# Minibinder design against a nickel-type superoxide dismutase maturation protease

The target was the nickel-type superoxide dismutase maturation protease of a Candidatus Saccharibacteria bacterium.

Target sequence: MKKMLYIRRVVGKSMWPILDPEQVVLVMRKRRYREEDVVVILHDGKEKIKRIREEHRGRFDMRGDNPARSTDSRHFGLIEKSDIIGKVIWPRV

Starting minibinder: NNPESERELEENIDVIMDLIAEYVKRRGDPELVKAVAERRAQPNPVAALREILDILERHGIDVSALRAALAEIEAQ

In silico complex, binder last:
Amino acid sequence: MKKMLYIRRVVGKSMWPILDPEQVVLVMRKRRYREEDVVVILHDGKEKIKRIREEHRGRFDMRGDNPARSTDSRHFGLIEKSDIIGKVIWPRV
Amino acid sequence: NNPESERELEENIDVIMDLIAEYVKRRGDPELVKAVAERRAQPNPVAALREILDILERHGIDVSALRAALAEIEAQ
């Protein structure tokens, strides 16, 4: 089986105040992801933390939780499941 | 029962253990750091993690997502 759990450190304020910069989170790979899951995605060669707004035919519409400091999928397009590294499962978000 | 599956379970448990170690270190609670390290040394990694989660919970830390994660990786 492939590795399921990862530790990641939050960079930036796109999820503030839900996640503080430099906070360590536990990320878990899931078979499926649901609306309102907070996920780590790989986009433009960078890892980003976003919340799933909705699913569109197996692709995901994303947003940050901090509207002042984040972009959403209108700016960078829908995300394929294969580009989701995993769901933030701890701390509670 | 598969040796590869057991190795992968241990690797995933180690991720949770590393997370906990960093978390308790950042809290600045040396007694808790010591208690976690002592339990981590035992040979059964699932039992070790369960004991550590019990300790964290007694210290007021919400570990419910970590318990669920352990259950998920055990079910694989």

All structures and binding outcomes here were computed, and none was measured.

## Variant 1

Mutating binder Leu19 to Glu, Ile73 to Arg and Gln76 to Tyr greatly reduced predicted binding. No reliable complex emerged. Leu19, in helix 1, had rested against the target's Ile7, Val24, Leu26 and Trp90, while Ile73, in helix 4, and the terminal Gln76 had touched its N-terminal stretch. Placing charges on greasy surfaces was probably costly. The starting design remained the running best.

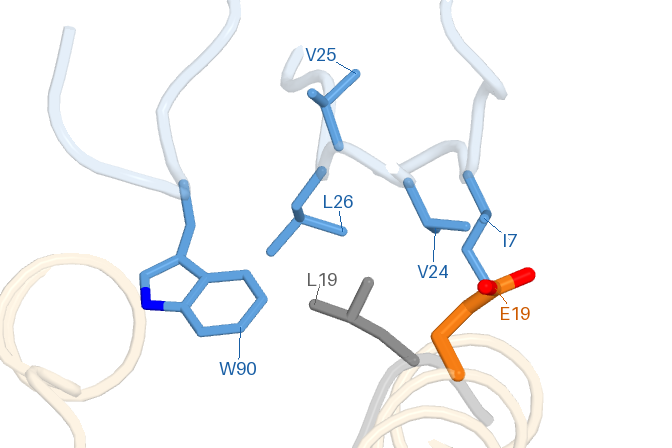
Leu19 to Glu, overlaid on the earlier pose near target Ile7, Val24, Leu26 and Trp90, with the old side chain gray, the new one orange and target residues blue. Throughout, dashed lines are the polar contacts of just the one model drawn; the discussion ignores those that don't recur across predictions.

## Variant 2

With Ser5 to Glu and Glu72 to Arg, the binder was predicted to bind worse. Position 5 had only grazed the target. In helix 4, Arg72 still lay against target Met28, but a salt bridge to target Lys30 gave way to a pairing of like charges, a plausible cause of the decline. Neither mutation was kept.

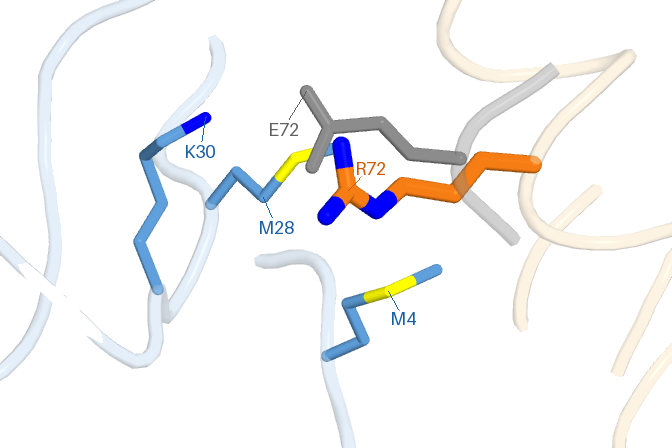
Glu72 to Arg beside target Met4, Met28 and Lys30.

## Variant 3

Predicted affinity decreased sharply with Val15 to Ala and Asp62 to Glu. Val15, in helix 1, had nestled against the target strand at Leu5, Tyr6 and Ile7, which alanine could hardly reach. Loop residue 62 kept its backbone hydrogen bond to target Trp90, so lost packing at 15 seemed the likelier cause. The pair was discarded.

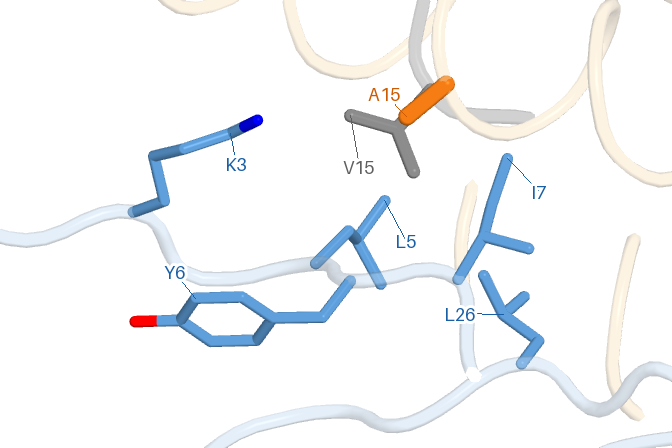
Val15 to Ala against target Leu5, Tyr6 and Ile7.

## Variant 4

Arg7 to Asp, Glu8 to Asp and Leu66 to Ala together lowered predicted affinity. Binder position 7 had no stable contact either way. The shorter Asp8 lost a hydrogen bond to the backbone of target Met1, and Ala66, in helix 4, offered target Trp90 less surface. Binder Glu22 also lost its salt bridge to target Arg9. Any of these could have mattered, and the starting design stayed.

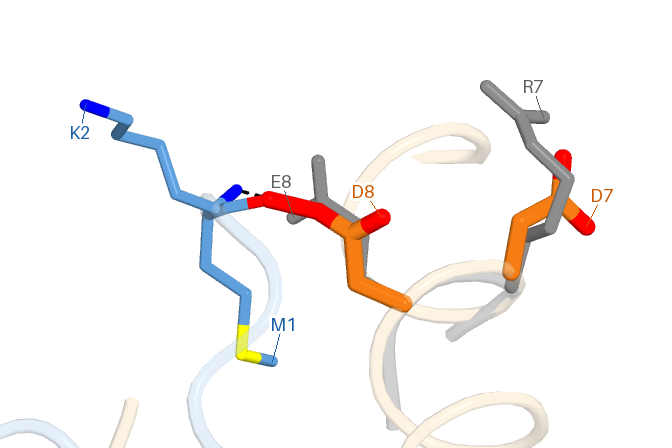
Glu8 to Asp and Arg7 to Asp near target Met1 and Lys2.

## Variant 5

A variant carrying Arg26 to Leu, Ala65 to Met and Glu72 to Lys was predicted to bind much worse. Leu26 removed the binder's like-charge pairing with target Arg9 but made little contact, and Met65 reached target Ile89 and Arg92. Lys72, however, gave up the salt bridge to target Lys30. As in variant 2, a positive charge at 72 came with a setback, though it was not tested alone. Nothing was carried forward.

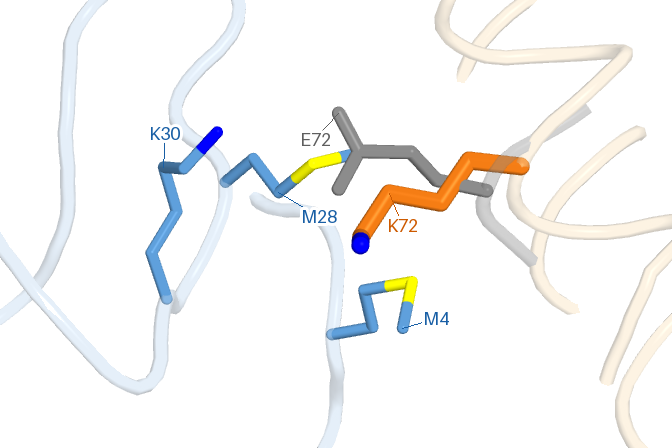
Glu72 to Lys beside target Met4, Met28 and Lys30.

## Variant 6

Ser5 to Ala and Asn12 to Glu improved predicted binding. Ala5 had no lasting target contact. Glu12, in helix 1, preserved the hydrogen bonds to the backbone of target Met4 and Leu5 and added packing against Met4. A longer side chain with a carboxylate to accept hydrogen bonds may have suited this exposed backbone, while alanine may have steadied the helix. This became the running best.

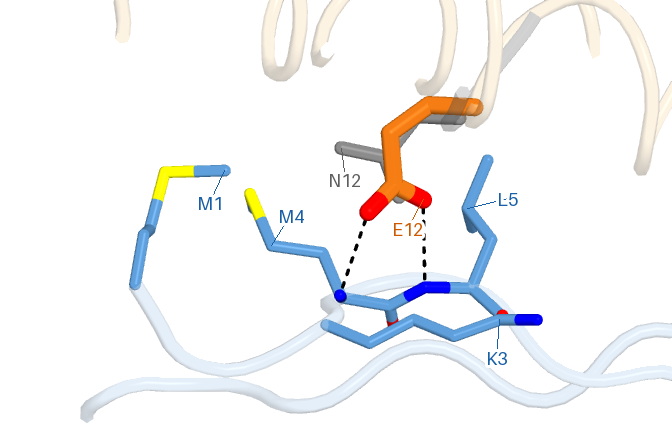
Asn12 to Glu alongside target Met1, Lys3, Met4 and Leu5.

## Variant 7

Predicted affinity was far lower after Ile16 to Phe and Ala65 to Gly. The ring at 16 touched target Leu26 as well as Leu5, but neighbouring binder residues Glu12 and Val15 lost packing, suggesting that its bulk displaced helix 1. Gly65 lost contact with target Trp90 and may have loosened helix 4. Both mutations were dropped.

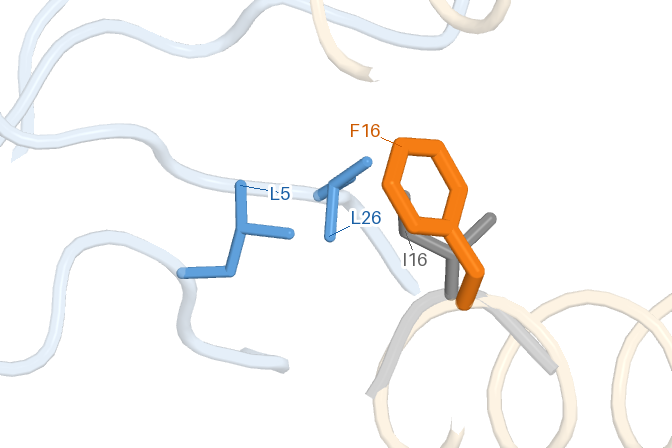
Ile16 to Phe next to target Leu5 and Leu26.

## Variant 8

Glu8 to Arg with Tyr23 to Phe left predicted binding essentially unchanged. Arg8 lay against target Met1 as glutamate had, and Phe23 still met target Trp90. Neither the sign of the charge at 8 nor the hydroxyl at 23 appeared important, unless their effects cancelled. Variant 6 remained the running best.

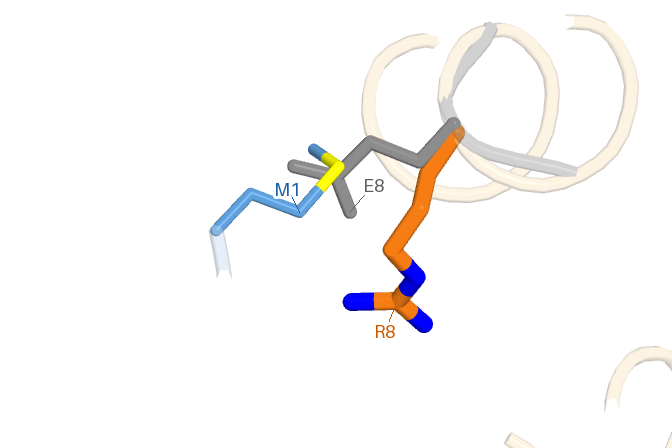
Glu8 to Arg beside target Met1.

## Variant 9

The binder was predicted to bind worse with Val15 to Leu and Leu66 to Val. Leu15 retained target Leu5 and Ile7 but lost Tyr6. Val66 still touched target Trp90, although binder Ala65 shifted from that ring to Ile89. Both mutations conserved hydrophobicity, so shape probably mattered at one or both sites. Neither was retained.

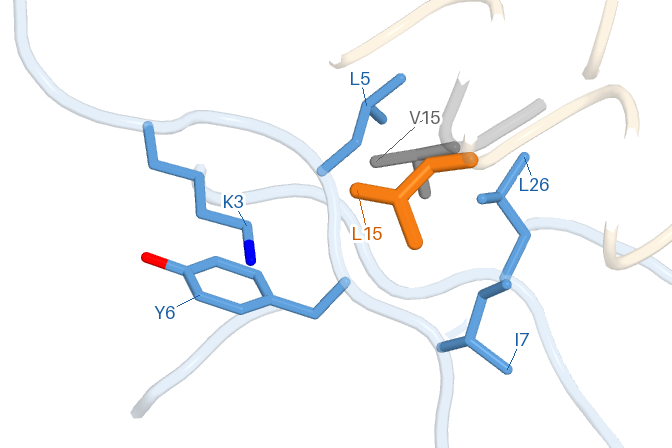
Val15 to Leu against target Leu5, Tyr6 and Ile7.

## Variant 10

Combining Glu22 to Asp, Asp62 to Gln and Glu72 to Asp caused a large decrease in predicted affinity. Binder Asp22 lost a marginal contact with target Val24, but Gln62 kept the backbone bond to target Trp90, and Asp72 still met target Met28 and Lys30. Elsewhere, binder Arg26 lost a hydrogen bond to the backbone of target Glu22. These modest changes did not readily explain so large a drop, and the variant was set aside.

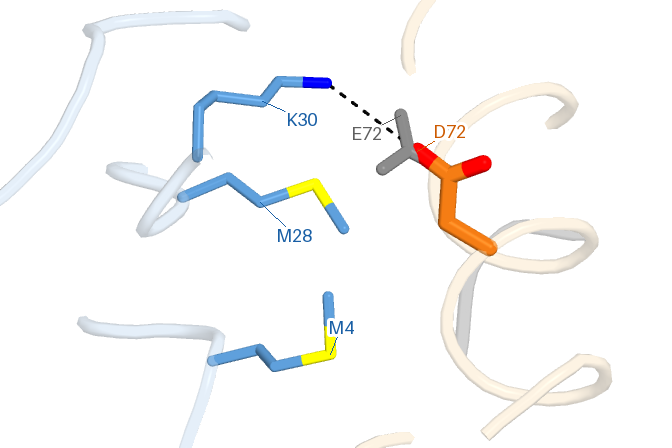
Glu72 to Asp beside target Met4, Met28 and Lys30.

## Variant 11

Predicted affinity increased with Glu8 to Phe and Asp62 to Ser. Phe8, early in helix 1, covered target Met4 as well as Met1, and aromatic rings generally pack well against methionine. Ser62 maintained the backbone bond to target Trp90, while binder Tyr23 and Ala69 gained contacts with target Pro91 and Met28, respectively. Both mutations entered the running best.

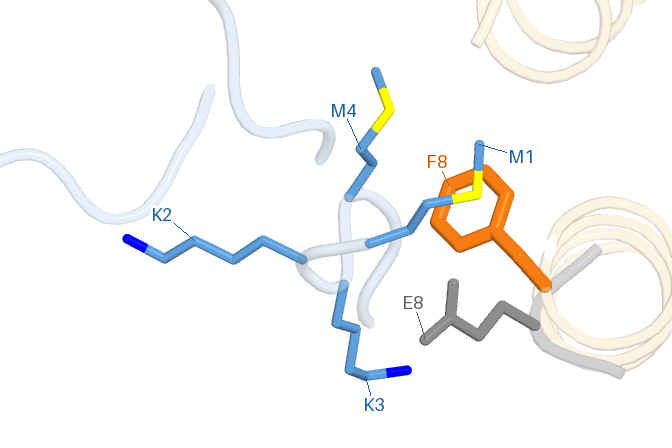
Glu8 to Phe among target Met1, Lys2, Lys3 and Met4.

## Variant 12

Glu4 to Asp and Leu66 to Tyr severely reduced predicted binding. The complex could no longer be modelled with confidence. Binder Glu4 had only brushed target Met1, whereas Leu66 had sat against target Trp90, so a bulky ring with a polar tip at 66 was the more likely problem. Variant 11 stayed as the running best.

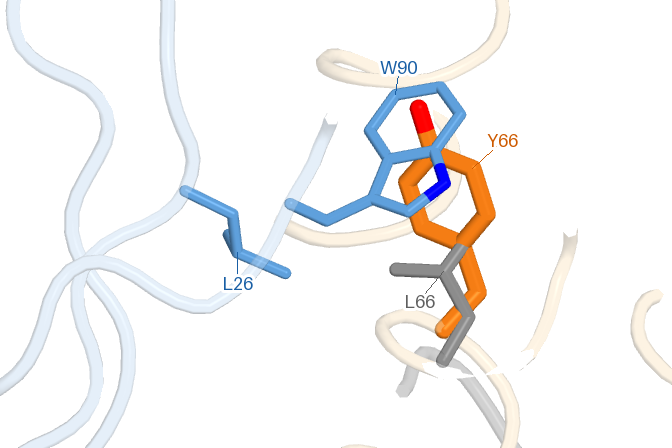
Leu66 to Tyr, overlaid on the earlier pose near target Leu26 and Trp90.

## Variant 13

With Met17 to Phe, Leu19 to Ala and Glu72 to Val, the binder was predicted to bind better. Position 17 stayed off the interface. Ala19 still touched target Ile7, Leu26 and Trp90, while binder Asp18, Ile20 and Glu22 gained packing on target Ile7, Trp90 and Val24, respectively, as though helix 1 had settled closer. Val72 traded the salt bridge to target Lys30 for nonpolar contact with Met4 alongside Met28, so that bridge was apparently dispensable. All three mutations joined the running best, their separate contributions unknown.

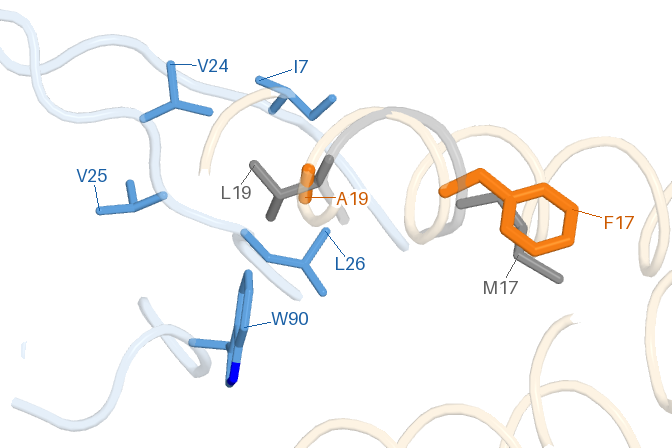
Leu19 to Ala and Met17 to Phe, with target Ile7, Val24, Val25, Leu26 and Trp90.

## Variant 14

Predicted affinity was lower for Phe8 to Glu combined with Ala65 to Asp. Glu8 touched target Met1 but no longer Met4. Asp65 exchanged packing on target Ile89 for a salt bridge to Arg92, and binder Ala19 lost target Trp90. The new ion pair seemingly could not repay the lost nonpolar contacts, and the variant was not kept.

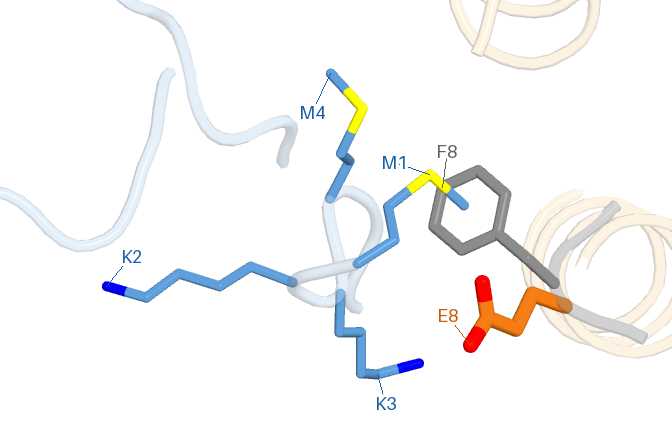
Phe8 to Glu among target Met1, Lys2, Lys3 and Met4.

## Variant 15

Val15 to Phe and Leu66 to Val reduced predicted binding. Phe15 reached target Lys3 in addition to Leu5, Tyr6 and Ile7, but binder Phe8 and Glu12 both lost target Met4, perhaps because the ring pushed the target's N-terminus aside. Val66 still met target Trp90, yet it was also present in variant 9 and may have contributed to both declines. The running best did not change.

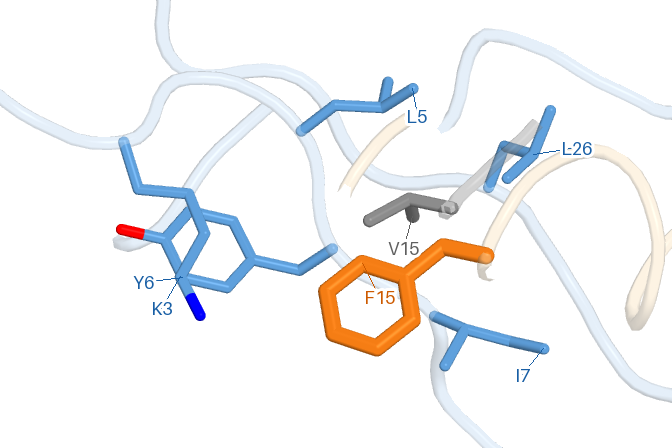
Val15 to Phe against target Lys3, Leu5, Tyr6 and Ile7.

## Variant 16

After Ala19 to Asn and Arg26 to Gln, predicted affinity decreased steeply. No dependable binding pose was found. Asn19 would have put an amide against target Ile7, Leu26 and Trp90, echoing the polar substitution in variant 1. Binder Arg26 had by then been forming a salt bridge with target Asp20 and touching Gln23, so its removal may have added to the damage. Both mutations were rejected.

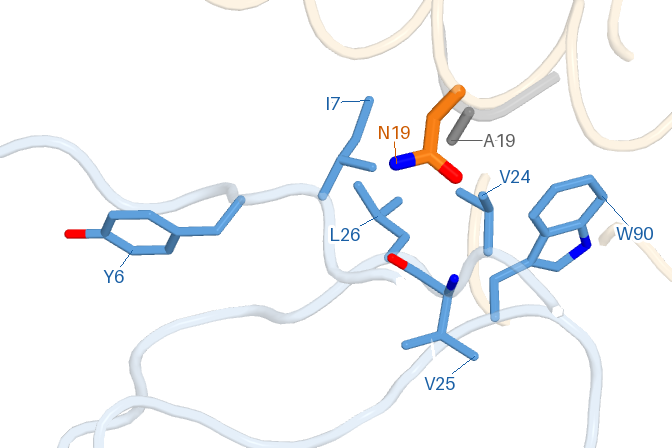
Ala19 to Asn, overlaid on the earlier pose near target Ile7, Val24, Leu26 and Trp90.

## Variant 17

The pairing of Glu12 to Leu and Glu22 to Asp was predicted to bind far worse. Leucine's side chain could not hydrogen-bond to the backbone of target Met4 and Leu5, and it scarcely touched Leu5. Binder Asp22 retained its salt bridge to target Arg9 and its contact with Val24. This pointed to position 12, although Asp22 had also featured in the large drop of variant 10. Neither mutation was adopted.

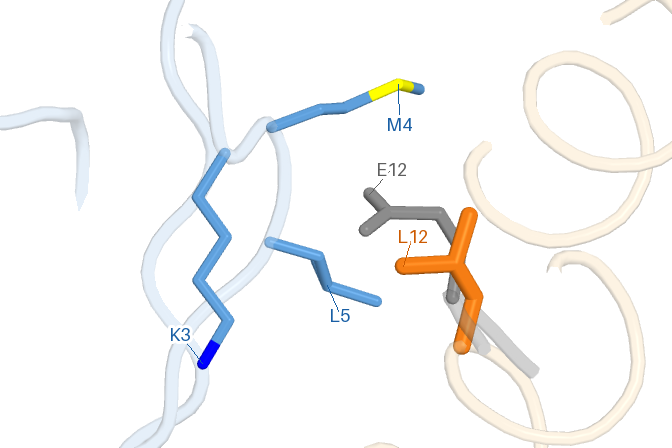
Glu12 to Leu alongside target Lys3, Met4 and Leu5.

## Variant 18

Predicted binding was reduced by Phe8 to Gln with Ile20 to Val. Gln8 formed hydrogen bonds to the backbone of target Met1 and Lys2 but lost Met4. Val20 still touched target Trp90, with a smaller side chain. Exposed hydrogen bonds were probably a poor exchange for hydrophobic coverage, and variant 13 remained the running best.

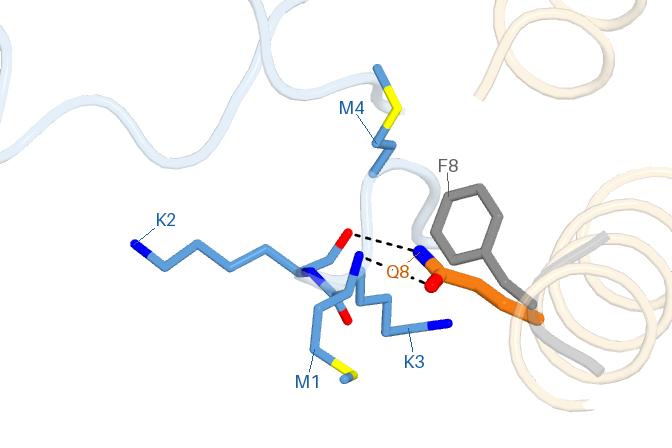
Phe8 to Gln among target Met1, Lys2, Lys3 and Met4.

## Variant 19

Phe8 to Tyr, Leu66 to Phe and Ile73 to Val gave a much lower predicted affinity. Tyr8 hydrogen-bonded to the backbone of target Lys2 but lost Met4, while Val73 stayed on target Leu5. Phe66 touched target Leu26 and Trp90, yet binder Ala19 and Ile20 lost Trp90, and Tyr23 lost target Pro91. A ring at 66 may have crowded helix 1 away from the tryptophan, consistent with variant 12. These mutations were discarded.

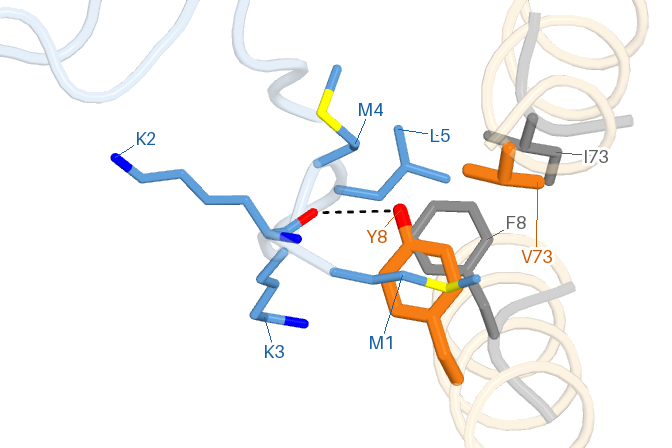
Phe8 to Tyr and Ile73 to Val, with target residues Met1 through Leu5.

## The final design

Variant 13 was the best overall, with a confidently modelled interface and a far higher predicted affinity than the starting design. It carried Ser5 to Ala, Glu8 to Phe, Asn12 to Glu, Met17 to Phe, Leu19 to Ala, Asp62 to Ser and Glu72 to Val.

Final sequence: NNPEAERFLEEEIDVIFDAIAEYVKRRGDPELVKAVAERRAQPNPVAALREILDILERHGISVSALRAALAVIEAQ

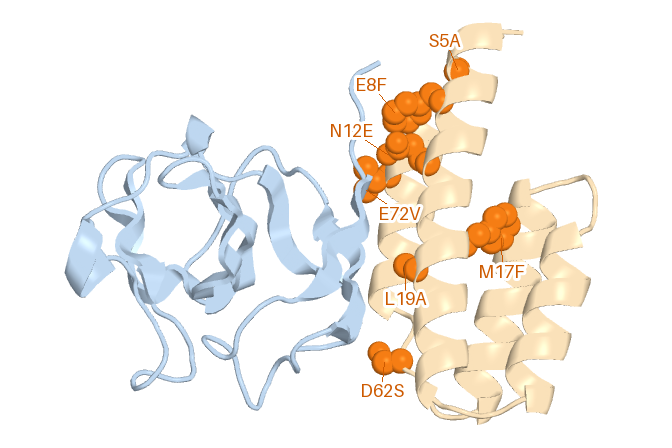
The final complex, with the target pale blue, the binder pale orange and side chains that differ from the start as orange spheres.

## What the target wanted from a binder

Since mutations were always tested in groups, preferences at individual positions remained inferences.

The predictions favored closely fitted nonpolar side chains over the target's Leu5, Ile7, Leu26 and Trp90. Binder helix 1 supplied Val15, Ile16, a small Ala19, Ile20 and an aromatic residue at 23. Helix 4 added Leu66 against target Trp90, Ile73 against Leu5, and alanines at 65 and 69 against Ile89 and Met28. The target's methionines were best served by hydrophobic partners, with binder Phe8 covering Met1 and Met4, and Val72 covering Met4 and Met28.

The favored polar contacts bordered this patch. Binder position 12 called for a hydrogen-bonding side chain, preferably glutamate, facing the backbone of target Met4 and Leu5. Binder Glu22 and Arg26 paired with target Arg9 and Asp20, respectively. Position 62 bonded to target Trp90 through its backbone, and serine there also reached Arg92.

The predictions argued against polar or charged residues at binder position 19, positive charge at 72, leucine at 12, aspartate at 22, an aromatic ring at 16 or 66, and either shrinking or enlarging Val15 and Leu66. Added contacts generally did not help when they came at the expense of packing on target Met4 or Trp90.